# Fitting an antibody to a ribosomal subunit interface protein

A surface crowded with charged side chains poses a chemical problem: a binder must replace the water it strips away with well-placed polar partners. The target, a ribosomal subunit interface protein from Candidatus Woesebacteria, presented such a surface, mixing glutamates, lysines and arginines across helix, strand and loop.

Target sequence: MKIDIKTKDLEITEYIQKLVQKKLVSKIDRVTKNLTDDEKKATLRLKKRSRWGFRVNLSMWLPGKHHIFSEEIHKDLQSALVNLREEVISQIKEYKEKHNK

Starting antibody Fv: VH: EVQLQESGPSLVKPSQTLSLTCSVTGDSFIGGFWSWIRKFPGNKLEYMGYIALRGTTYYHPSLKSRISITRDTSKNQYYLQLNSVTTEDTATYYCASGADDVWGAGTTVTVSS VL: DIVLTQSPATLSVTPGDSVSLSCRASQSIGDELHWYQQKSHESPRLLIKYATELESGIPSRFSGSGSGTDFTLSINSVETEDFGMYFCQQAYLHPRTFGGGTKLEIK

A model of the two together, with the target as the first chain:
Amino acid sequence: MKIDIKTKDLEITEYIQKLVQKKLVSKIDRVTKNLTDDEKKATLRLKKRSRWGFRVNLSMWLPGKHHIFSEEIHKDLQSALVNLREEVISQIKEYKEKHNK
Amino acid sequence: EVQLQESGPSLVKPSQTLSLTCSVTGDSFIGGFWSWIRKFPGNKLEYMGYIALRGTTYYHPSLKSRISITRDTSKNQYYLQLNSVTTEDTATYYCASGADDVWGAGTTVTVSS
Amino acid sequence: DIVLTQSPATLSVTPGDSVSLSCRASQSIGDELHWYQQKSHESPRLLIKYATELESGIPSRFSGSGSGTDFTLSINSVETEDFGMYFCQQAYLHPRTFGGGTKLEIK
């Protein structure tokens, strides 16, 4: 997939890029193998919250002008990304079911 | 296109429960968060909360004790319940999609005895 | 809660004028500021997301600038269809909050 990573109060490090690839991108790619990278473009926004924890959100477009959006807040970034992944995969599965009926 | 349509009563008595339905129709899929937002007389907007596809909710802290947002994905419907309403809950109520980029037309609810 | 203060409350202009609408946040919100337009009897319409990103289908005469606490929506050469209410929204912290609005009206 094509993913644009944007951050606030958090540096994009090699660790962050690898974490996003491992915990989010690779799993989404597995459930979207029938789509080219141009057909699954996303923006991932990562923010370290001033008081506590992390907010992550994903905006993703699928063919036919279908939009997937999810947001998660968690005290640690890895857990926020895992929760975000599970919500996104659930939306992808619902999208597939509605378009295969 | 995707259309959102709010429905429910236009008049509710104080102390009762306000119940609204958001119906989602159209050819395109929009998944993710489904939000409820209200606009008070005088144009003040308040973000009330959202529900995610997997059922996770967020509620505005001032409403947390009396708000409920639920859904029925088989009907493409999202629901707002606001318990123990007062005249201060008089507003136009909107539902909105995930990133607040598609809004319904709004439904005006008056709380009056 | 993060308070957004919009100014002016009302802005009276002649079509063709260029205008700027201000939104100020009570604390730094980075670029997490969105702009909406609401005309009479219409739903709110997203114009600008993340302070500067023009939403698809919005005319290029609209632009956004700023970061941190001070944000501006600019309209270059106002058209008659631009009159109405303009709201800013922050998505930096929950609850998401809105400004009080600026009414753009014909002079």
């Amino acid at each position: 997939m094509k993913i644009d990573i944007k951050t606030k109060d958090l540096e994009i490090t090699e660790y962050i890029q690898k974490l996003v690839q491992k915990k989010l991108v690779s799993k989404i790619d597995r459930v979207t193998k029938n789509l080219t990278d141009d057909e699954k473009k996303a923006t991932l926004r990562l923010k370290k919250r001033s008081r506590w924890g992390f907010r992550v959100n994903l905006s993703m477009w699928l063919p036919g002008k279908h939009h997937i959006f999810s947001e998660e807040i968690h005290k640690d970034l890895q857990s926020a990304l895992v929760n975000l992944r599970e919500e996104v995969i659930s939306q992808i599965k619902e999208y597939k079911e509605k378009h295969n009926k | 296109e995707v259309q959102l349509q709010e429905s429910g009563p236009s008049l509710v008595k104080p102390s009762q429960t306000l119940s609204l339905t958001c119906s989602v129709t159209g050819d395109s899929f929009i998944g993710g968060f489904w939000s409820w937002i209200r606009k008070f007389p005088g144009n003040k907007l308040e973000y009330m909360g959202y529900i995610a596809l997997r059922g996770t909710t967020y509620y505005h802290p001032s409403l947390k004790s009396r708000i409920s947002i639920t859904r029925d994905t088989s009907k493409n419907q999202y629901y707002l319940q606001l318990n123990s309403v007062t005249t201060e809950d008089t507003a136009t109520y909107y539902c909105a999609s995930g990133a607040d980029d598609v809004w319904g037309a709004g439904t005006t609810v008056t709380v009056s005895s | 809660d993060i308070v957004l203060t919009q100014s002016p409350a009302t802005l009276s202009v002649t079509p063709g004028d260029s205008v700027s609408l201000s939104c100020r946040a009570s604390q730094s919100i980075g670029d997490e500021l969105h702009w909406y337009q609401q005309k009479s009897h219409e739903s709110p319409r997203l114009l600008i997301k993340y302070a500067t990103e023009l939403e698809s289908g919005i005319p290029s005469r609209f632009s956004g600038s700023g970061s941190g606490t001070d944000f501006t929506l600019s309209i270059n050469s106002v058209e008659t269809e631009d009159f109405g209410m303009y709201f800013c929204q922050q998505a930096y912290l929950h609850p998401r909050t809105f400004g009080g609005g600026t009414k753009l009206e014909i002079k």

Numbering is sequential along each chain, with binder residues labelled heavy or light. All structures and binding changes were computed, not observed. Each variant was compared with the reference, the best design so far.

## Heavy Phe33 to Ser, light Gln27 to Asn

The takeaway for this pair was weaker predicted binding. Heavy Phe33 had rested against target Phe69, Ser70 and Glu71, while light Gln27 grazed target Arg51. The variant could not be placed reliably, though losing the aromatic surface plausibly mattered.

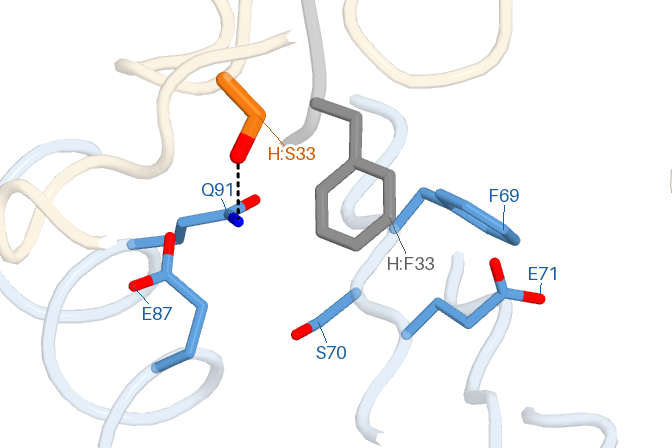
Heavy Phe33 to Ser near target Phe69, Ser70 and Glu71, with the old side chain gray, the new orange and the target blue. Only one of the repeated predictions is pictured each time, with dashes for its possible hydrogen bonds; the text goes by what most predictions agree on, which may be fewer bonds.

## Heavy Ile30 to Thr

Introducing threonine lowered predicted affinity. The isoleucine had only brushed target His67, which did little to explain the loss, and the variant's position was uncertain.

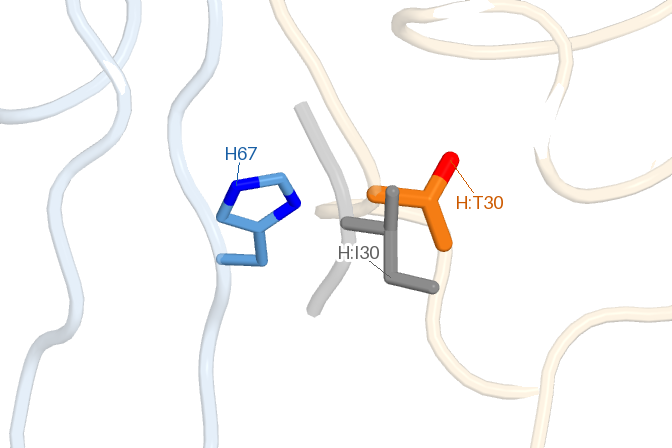
Heavy Ile30 to Thr beside target His67.

## Heavy Gly31 to Ser and Leu53 to Arg, light Tyr50 to Glu and His94 to Tyr

In predicted binding, this set was a step backward. Heavy Gly31 and light His94 had hydrogen-bonded to target His67 and Glu71, respectively. Heavy Leu53 had lain against the target helix, and light Tyr50 against target Arg45. No dependable structure emerged to apportion blame.

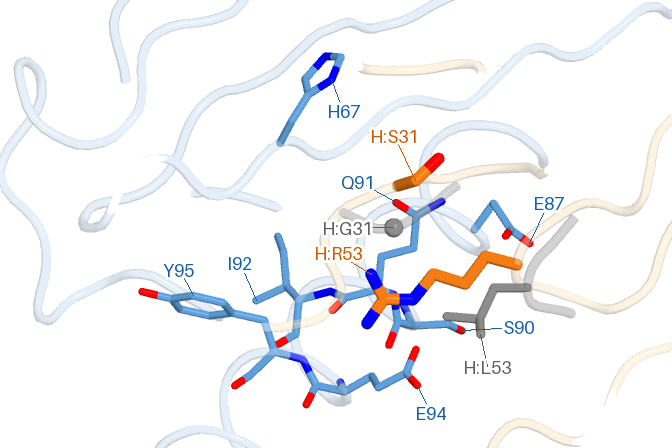
Heavy Leu53 to Arg and Gly31 to Ser, overlaid on the earlier pose near target His67, Ser90, Gln91 and Glu94.

## Heavy Asp27 to Glu

For this variant, binding probably deteriorated. The aspartate had scarcely reached target His66 and His99. Glutamate preserved the charge, and without a trustworthy pose the loss went unexplained.

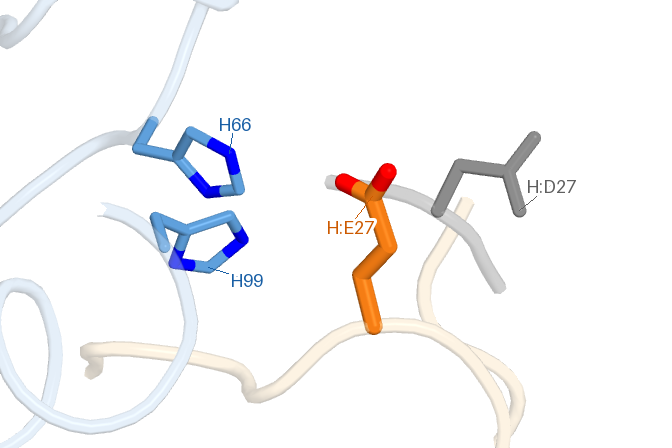
Heavy Asp27 to Glu near target His66 and His99.

## Heavy Phe33 to Arg, light Ala91 to Lys

The computed verdict was poorer binding, with no settled placement. Heavy Phe33 again lost its ring. Light Ala91 had hydrogen-bonded through its backbone to target Arg55, where lysine may have met repulsion.

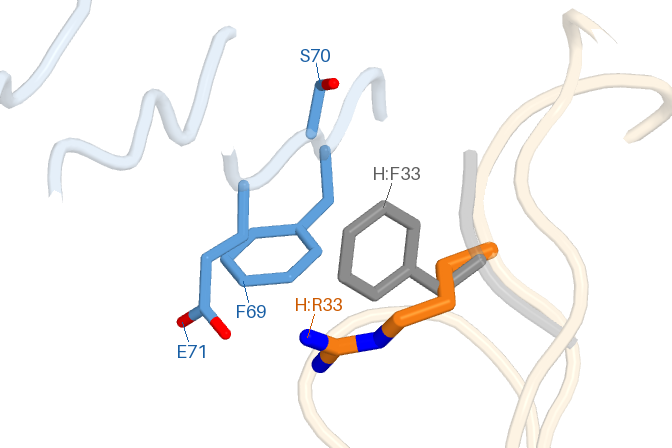
Heavy Phe33 to Arg, overlaid on the earlier pose beside target Phe69, Ser70 and Glu71.

## Heavy Phe29 to Leu, light Tyr92 to Phe

These mutations reduced predicted affinity. Heavy Phe29 had nestled against target His66, Glu94 and Tyr95, and light Tyr92 against target Lys47. Losing either the heavy-chain ring or the light-chain hydroxyl might have hurt, but the new geometry was unresolved.

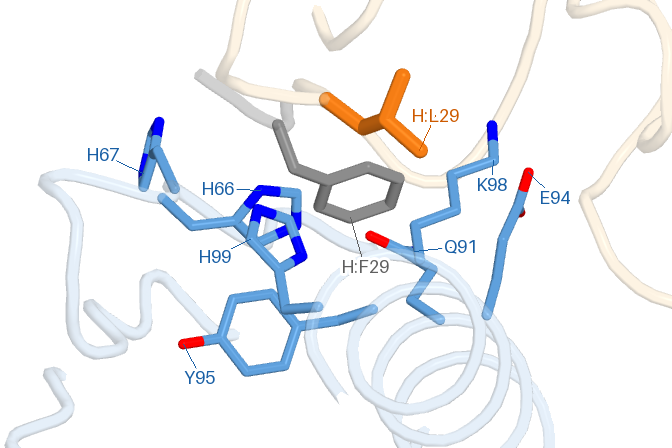
Heavy Phe29 to Leu near target His66, Glu94 and Tyr95.

## Heavy Gly31 to Ser and Gly98 to Arg

In modelled binding, this pair fell behind the reference and found no clear pose. Heavy Gly31 had bonded backbone to backbone with target His67, while heavy Gly98 had no steady partner. Glycine permits unusual backbone angles, so either replacement might have strained a loop.

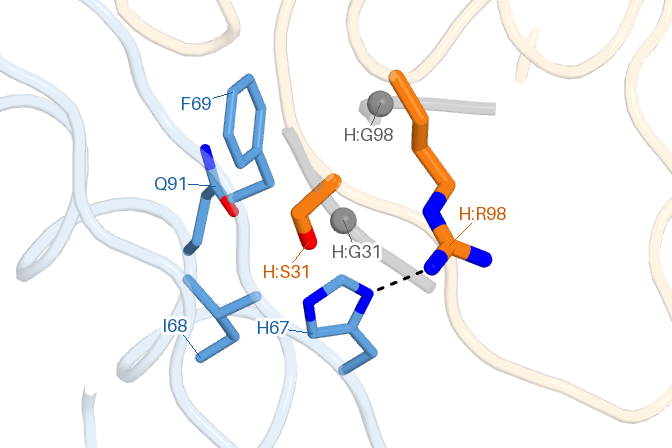
Heavy Gly31 to Ser and Gly98 to Arg, with target His67, Ile68 and Phe69.

## Heavy Gly31 to Ser, light Tyr92 to Phe

Here binding probably weakened. The original residues had made backbone hydrogen bonds to target His67 and Lys47, respectively, and the variant's contacts were uncertain. Both mutations had appeared in earlier losses, but never alone.

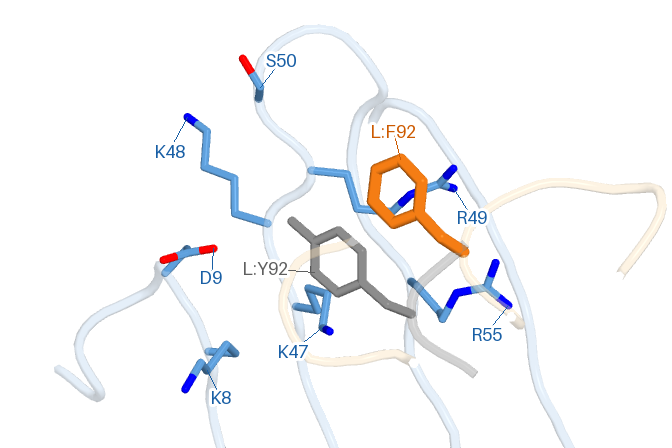
Light Tyr92 to Phe near target Lys47, Arg49 and Ser50.

## Heavy Asp27 to Glu, Gly32 to Val and Leu53 to Arg, light Gln27 to Thr

The predicted upshot was worse binding, without a credible pose. The backbones of heavy Gly32 and Leu53 had bonded to target Gln91 and Glu87, respectively, so bulkier residues might have crowded that helix. Both residues at position 27 had been peripheral.

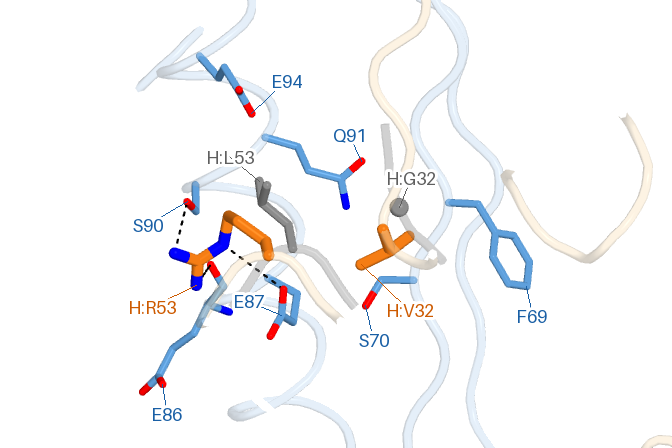
Heavy Leu53 to Arg and Gly32 to Val near target Phe69, Glu87, Gln91 and Glu94.

## Heavy Leu53 to His

Introducing histidine raised predicted affinity, making this the reference. It kept leucine's backbone bond to target Glu87 and packing against target Ser90, Gln91 and Glu94, and added a hydrogen bond to that Glu94. A compact polar ring apparently suited this polar helix face. Elsewhere, heavy Ser28 met target Lys65, while heavy Phe29 lost some contacts.

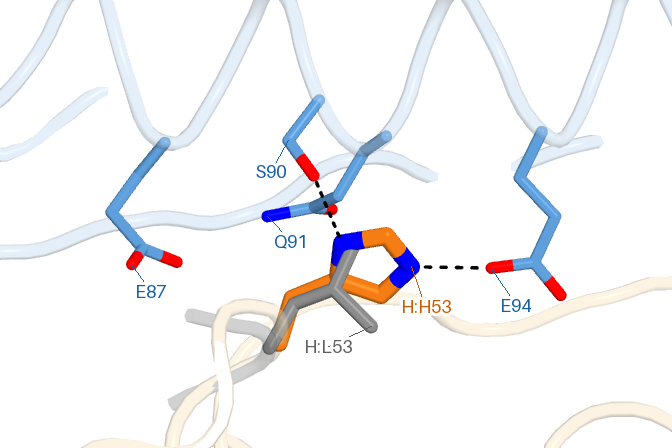
Heavy Leu53 to His against target Glu87, Ser90, Gln91 and Glu94.

## Heavy His53 to Tyr, light Lys49 to Gln

In predicted binding, this was a large step backward, with no reliable placement. Tyrosine may have been too long to reproduce histidine's bond to target Glu94. Light Lys49 had lacked a steady target contact, but an indirect effect remained possible.

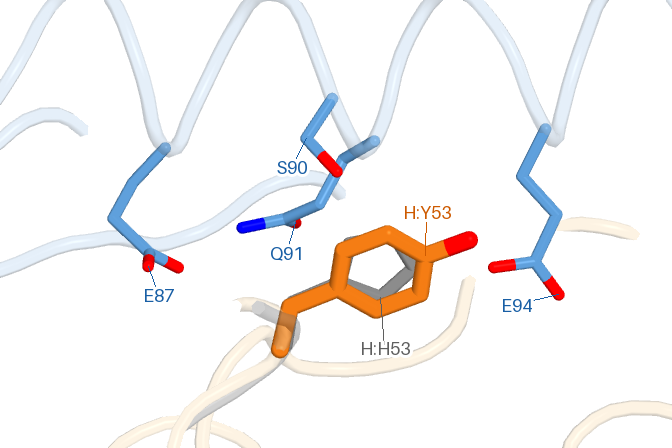
Heavy His53 to Tyr, overlaid on the earlier pose beside target Ser90, Gln91 and Glu94.

## Heavy Ile30 to Thr, Ala52 to Tyr and Ala99 to Lys, light Leu93 to Glu

For this variant, binding probably improved, and it became the reference. Heavy Tyr52 reached further than alanine, hydrogen-bonding to target Glu71's backbone and packing against target Glu72 and Glu87. Heavy Lys99 kept alanine's contact with target Phe69 and added a hydrogen bond to target His67. Light Glu93 formed a salt bridge with target Arg51, where leucine had offered no charge.

Heavy Arg54 also paired with target Glu72, while heavy Phe29 and Gly31 lost their backbone bonds to target His67. Heavy Thr30, unfavorable alone, made only glancing contacts, so the other mutations plausibly supplied the gain.

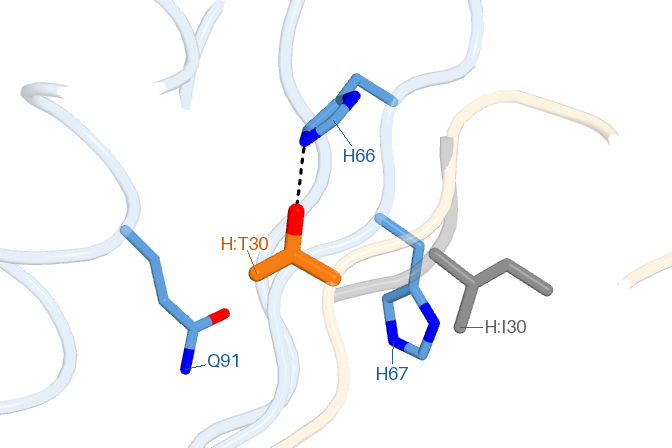
Heavy Ile30 to Thr near target His66, His67 and Gln91.

## Heavy Phe29 to Leu, light Tyr50 to Lys

The takeaway was much weaker predicted binding and an uncertain pose. Heavy Phe29 was by now marginal to the interface, whereas light Tyr50 lay against target Arg55 and hydrogen-bonded to target Glu71. Replacing that ring with a positive charge beside arginine seemed the likelier cause.

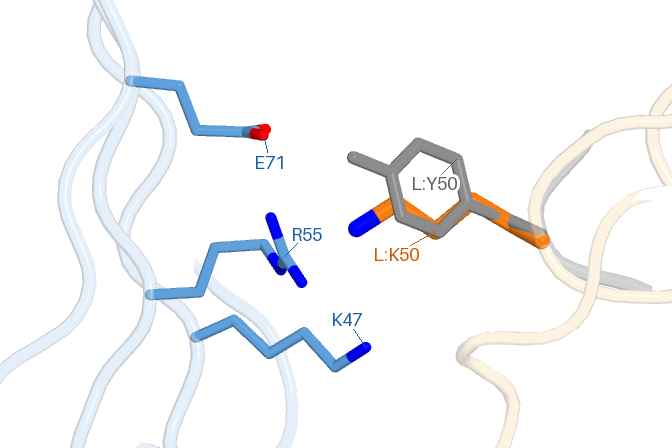
Light Tyr50 to Lys, overlaid on the earlier pose near target Lys47, Arg55 and Glu71.

## Heavy Gly32 to Ala, light Gly30 to Ser

Introducing these small side chains left predicted affinity about level, and the reference stood. Heavy Ala32 kept glycine's backbone bond to target Phe69 and added packing there and on target Ser70. Light Ser30 hydrogen-bonded to target Ser50, as glycine's backbone had. Heavy Lys99 lost packing against target His67, perhaps offsetting any benefit.

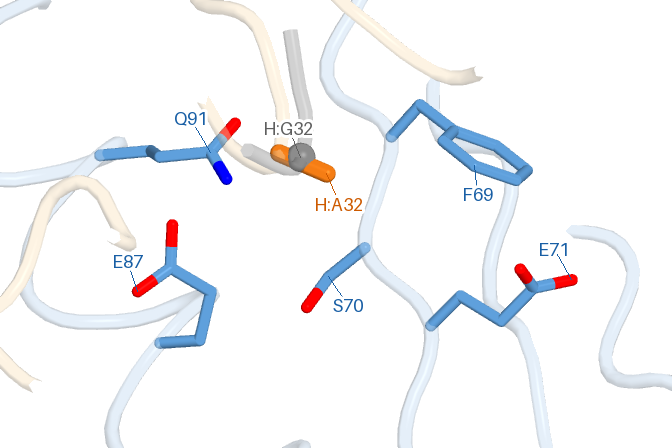
Heavy Gly32 to Ala beside target Phe69 and Ser70.

## Heavy Thr30 to Trp, light Pro95 to Ile

In predicted binding, this pair improved on the reference and replaced it. Heavy Trp30 merely skimmed target His67, and light 95 had no steady contact before or after, suggesting an indirect effect. Heavy Tyr52 and Thr73 gained hydrogen bonds to target Glu72 and Glu94, respectively, although light Glu93 lost its salt bridge.

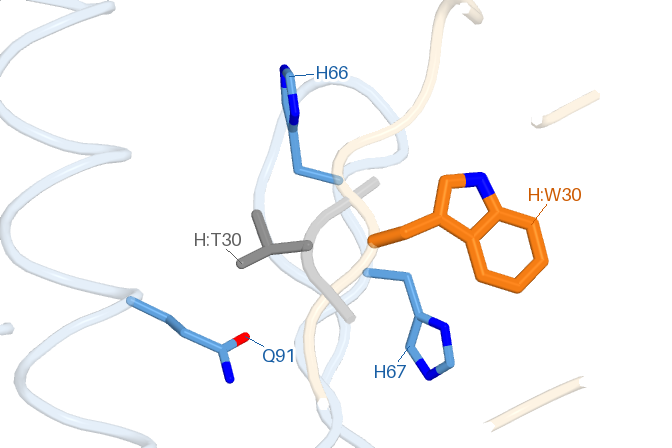
Heavy Thr30 to Trp near target His66, His67 and Gln91.

## Light Ser28 to Phe, Gly30 to Ala, Asp31 to Tyr and Tyr92 to Ser

For this variant, binding probably deteriorated sharply. Light Phe28 touched target Ser50 but forfeited serine's hydrogen bonds, and light Ala30 lost glycine's faint contact there. Light Tyr31 traded salt bridges with target Lys8 and Lys47 for packing on Lys8. Light Ser92 kept only a backbone bond to target Arg49, surrendering tyrosine's hold on target residues 49 to 52. Together, these losses likely outweighed a new salt bridge between light Arg96 and target Glu71.

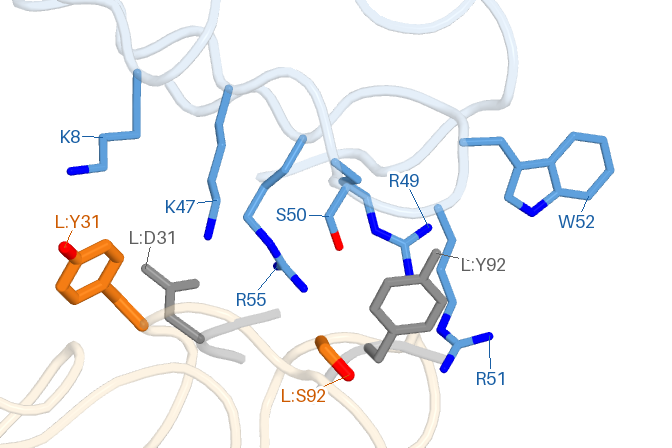
Light Tyr92 to Ser and Asp31 to Tyr near target Lys8, Lys47 and Arg49 through Trp52.

## What the predictions favor

The best design carried heavy Trp30, Tyr52, His53 and Lys99 with light Glu93 and Ile95. Its modelled interface was confident, and its predicted binding far exceeded that of the start.

Final design: VH: EVQLQESGPSLVKPSQTLSLTCSVTGDSFWGGFWSWIRKFPGNKLEYMGYIYHRGTTYYHPSLKSRISITRDTSKNQYYLQLNSVTTEDTATYYCASGKDDVWGAGTTVTVSS VL: DIVLTQSPATLSVTPGDSVSLSCRASQSIGDELHWYQQKSHESPRLLIKYATELESGIPSRFSGSGSGTDFTLSINSVETEDFGMYFCQQAYEHIRTFGGGTKLEIK

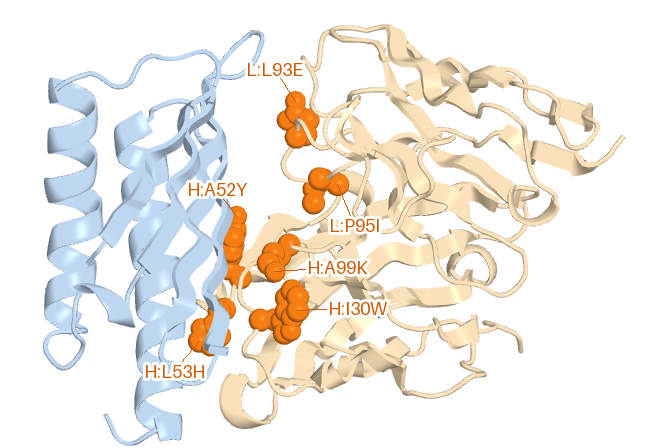
The final complex, with the target pale blue, the binder pale orange and changed side chains as orange spheres.

On the target's acidic side, the predictions favored hydrogen-bonding rings and positive charge: heavy His53 against the helix, with heavy Tyr52 and Arg54 addressing target Glu72 and Glu87. Heavy Lys99 reached target His67 and Phe69, and heavy 32 accepted glycine or alanine. Only the benefit of heavy His53 was isolated.

On the basic side, they favored acids at light 31 and 32 facing target Lys8, Lys47, Arg49 and Arg55, a small hydrogen-bonding residue at light 28, and tyrosines at light 50 and 92.

Judging from combined mutations, they discouraged arginine or tyrosine at heavy 53, removing the rings of heavy Phe29 or Phe33, placing lysine near target Arg55, and trading the light chain's salt bridges and hydrogen bonds for bulk.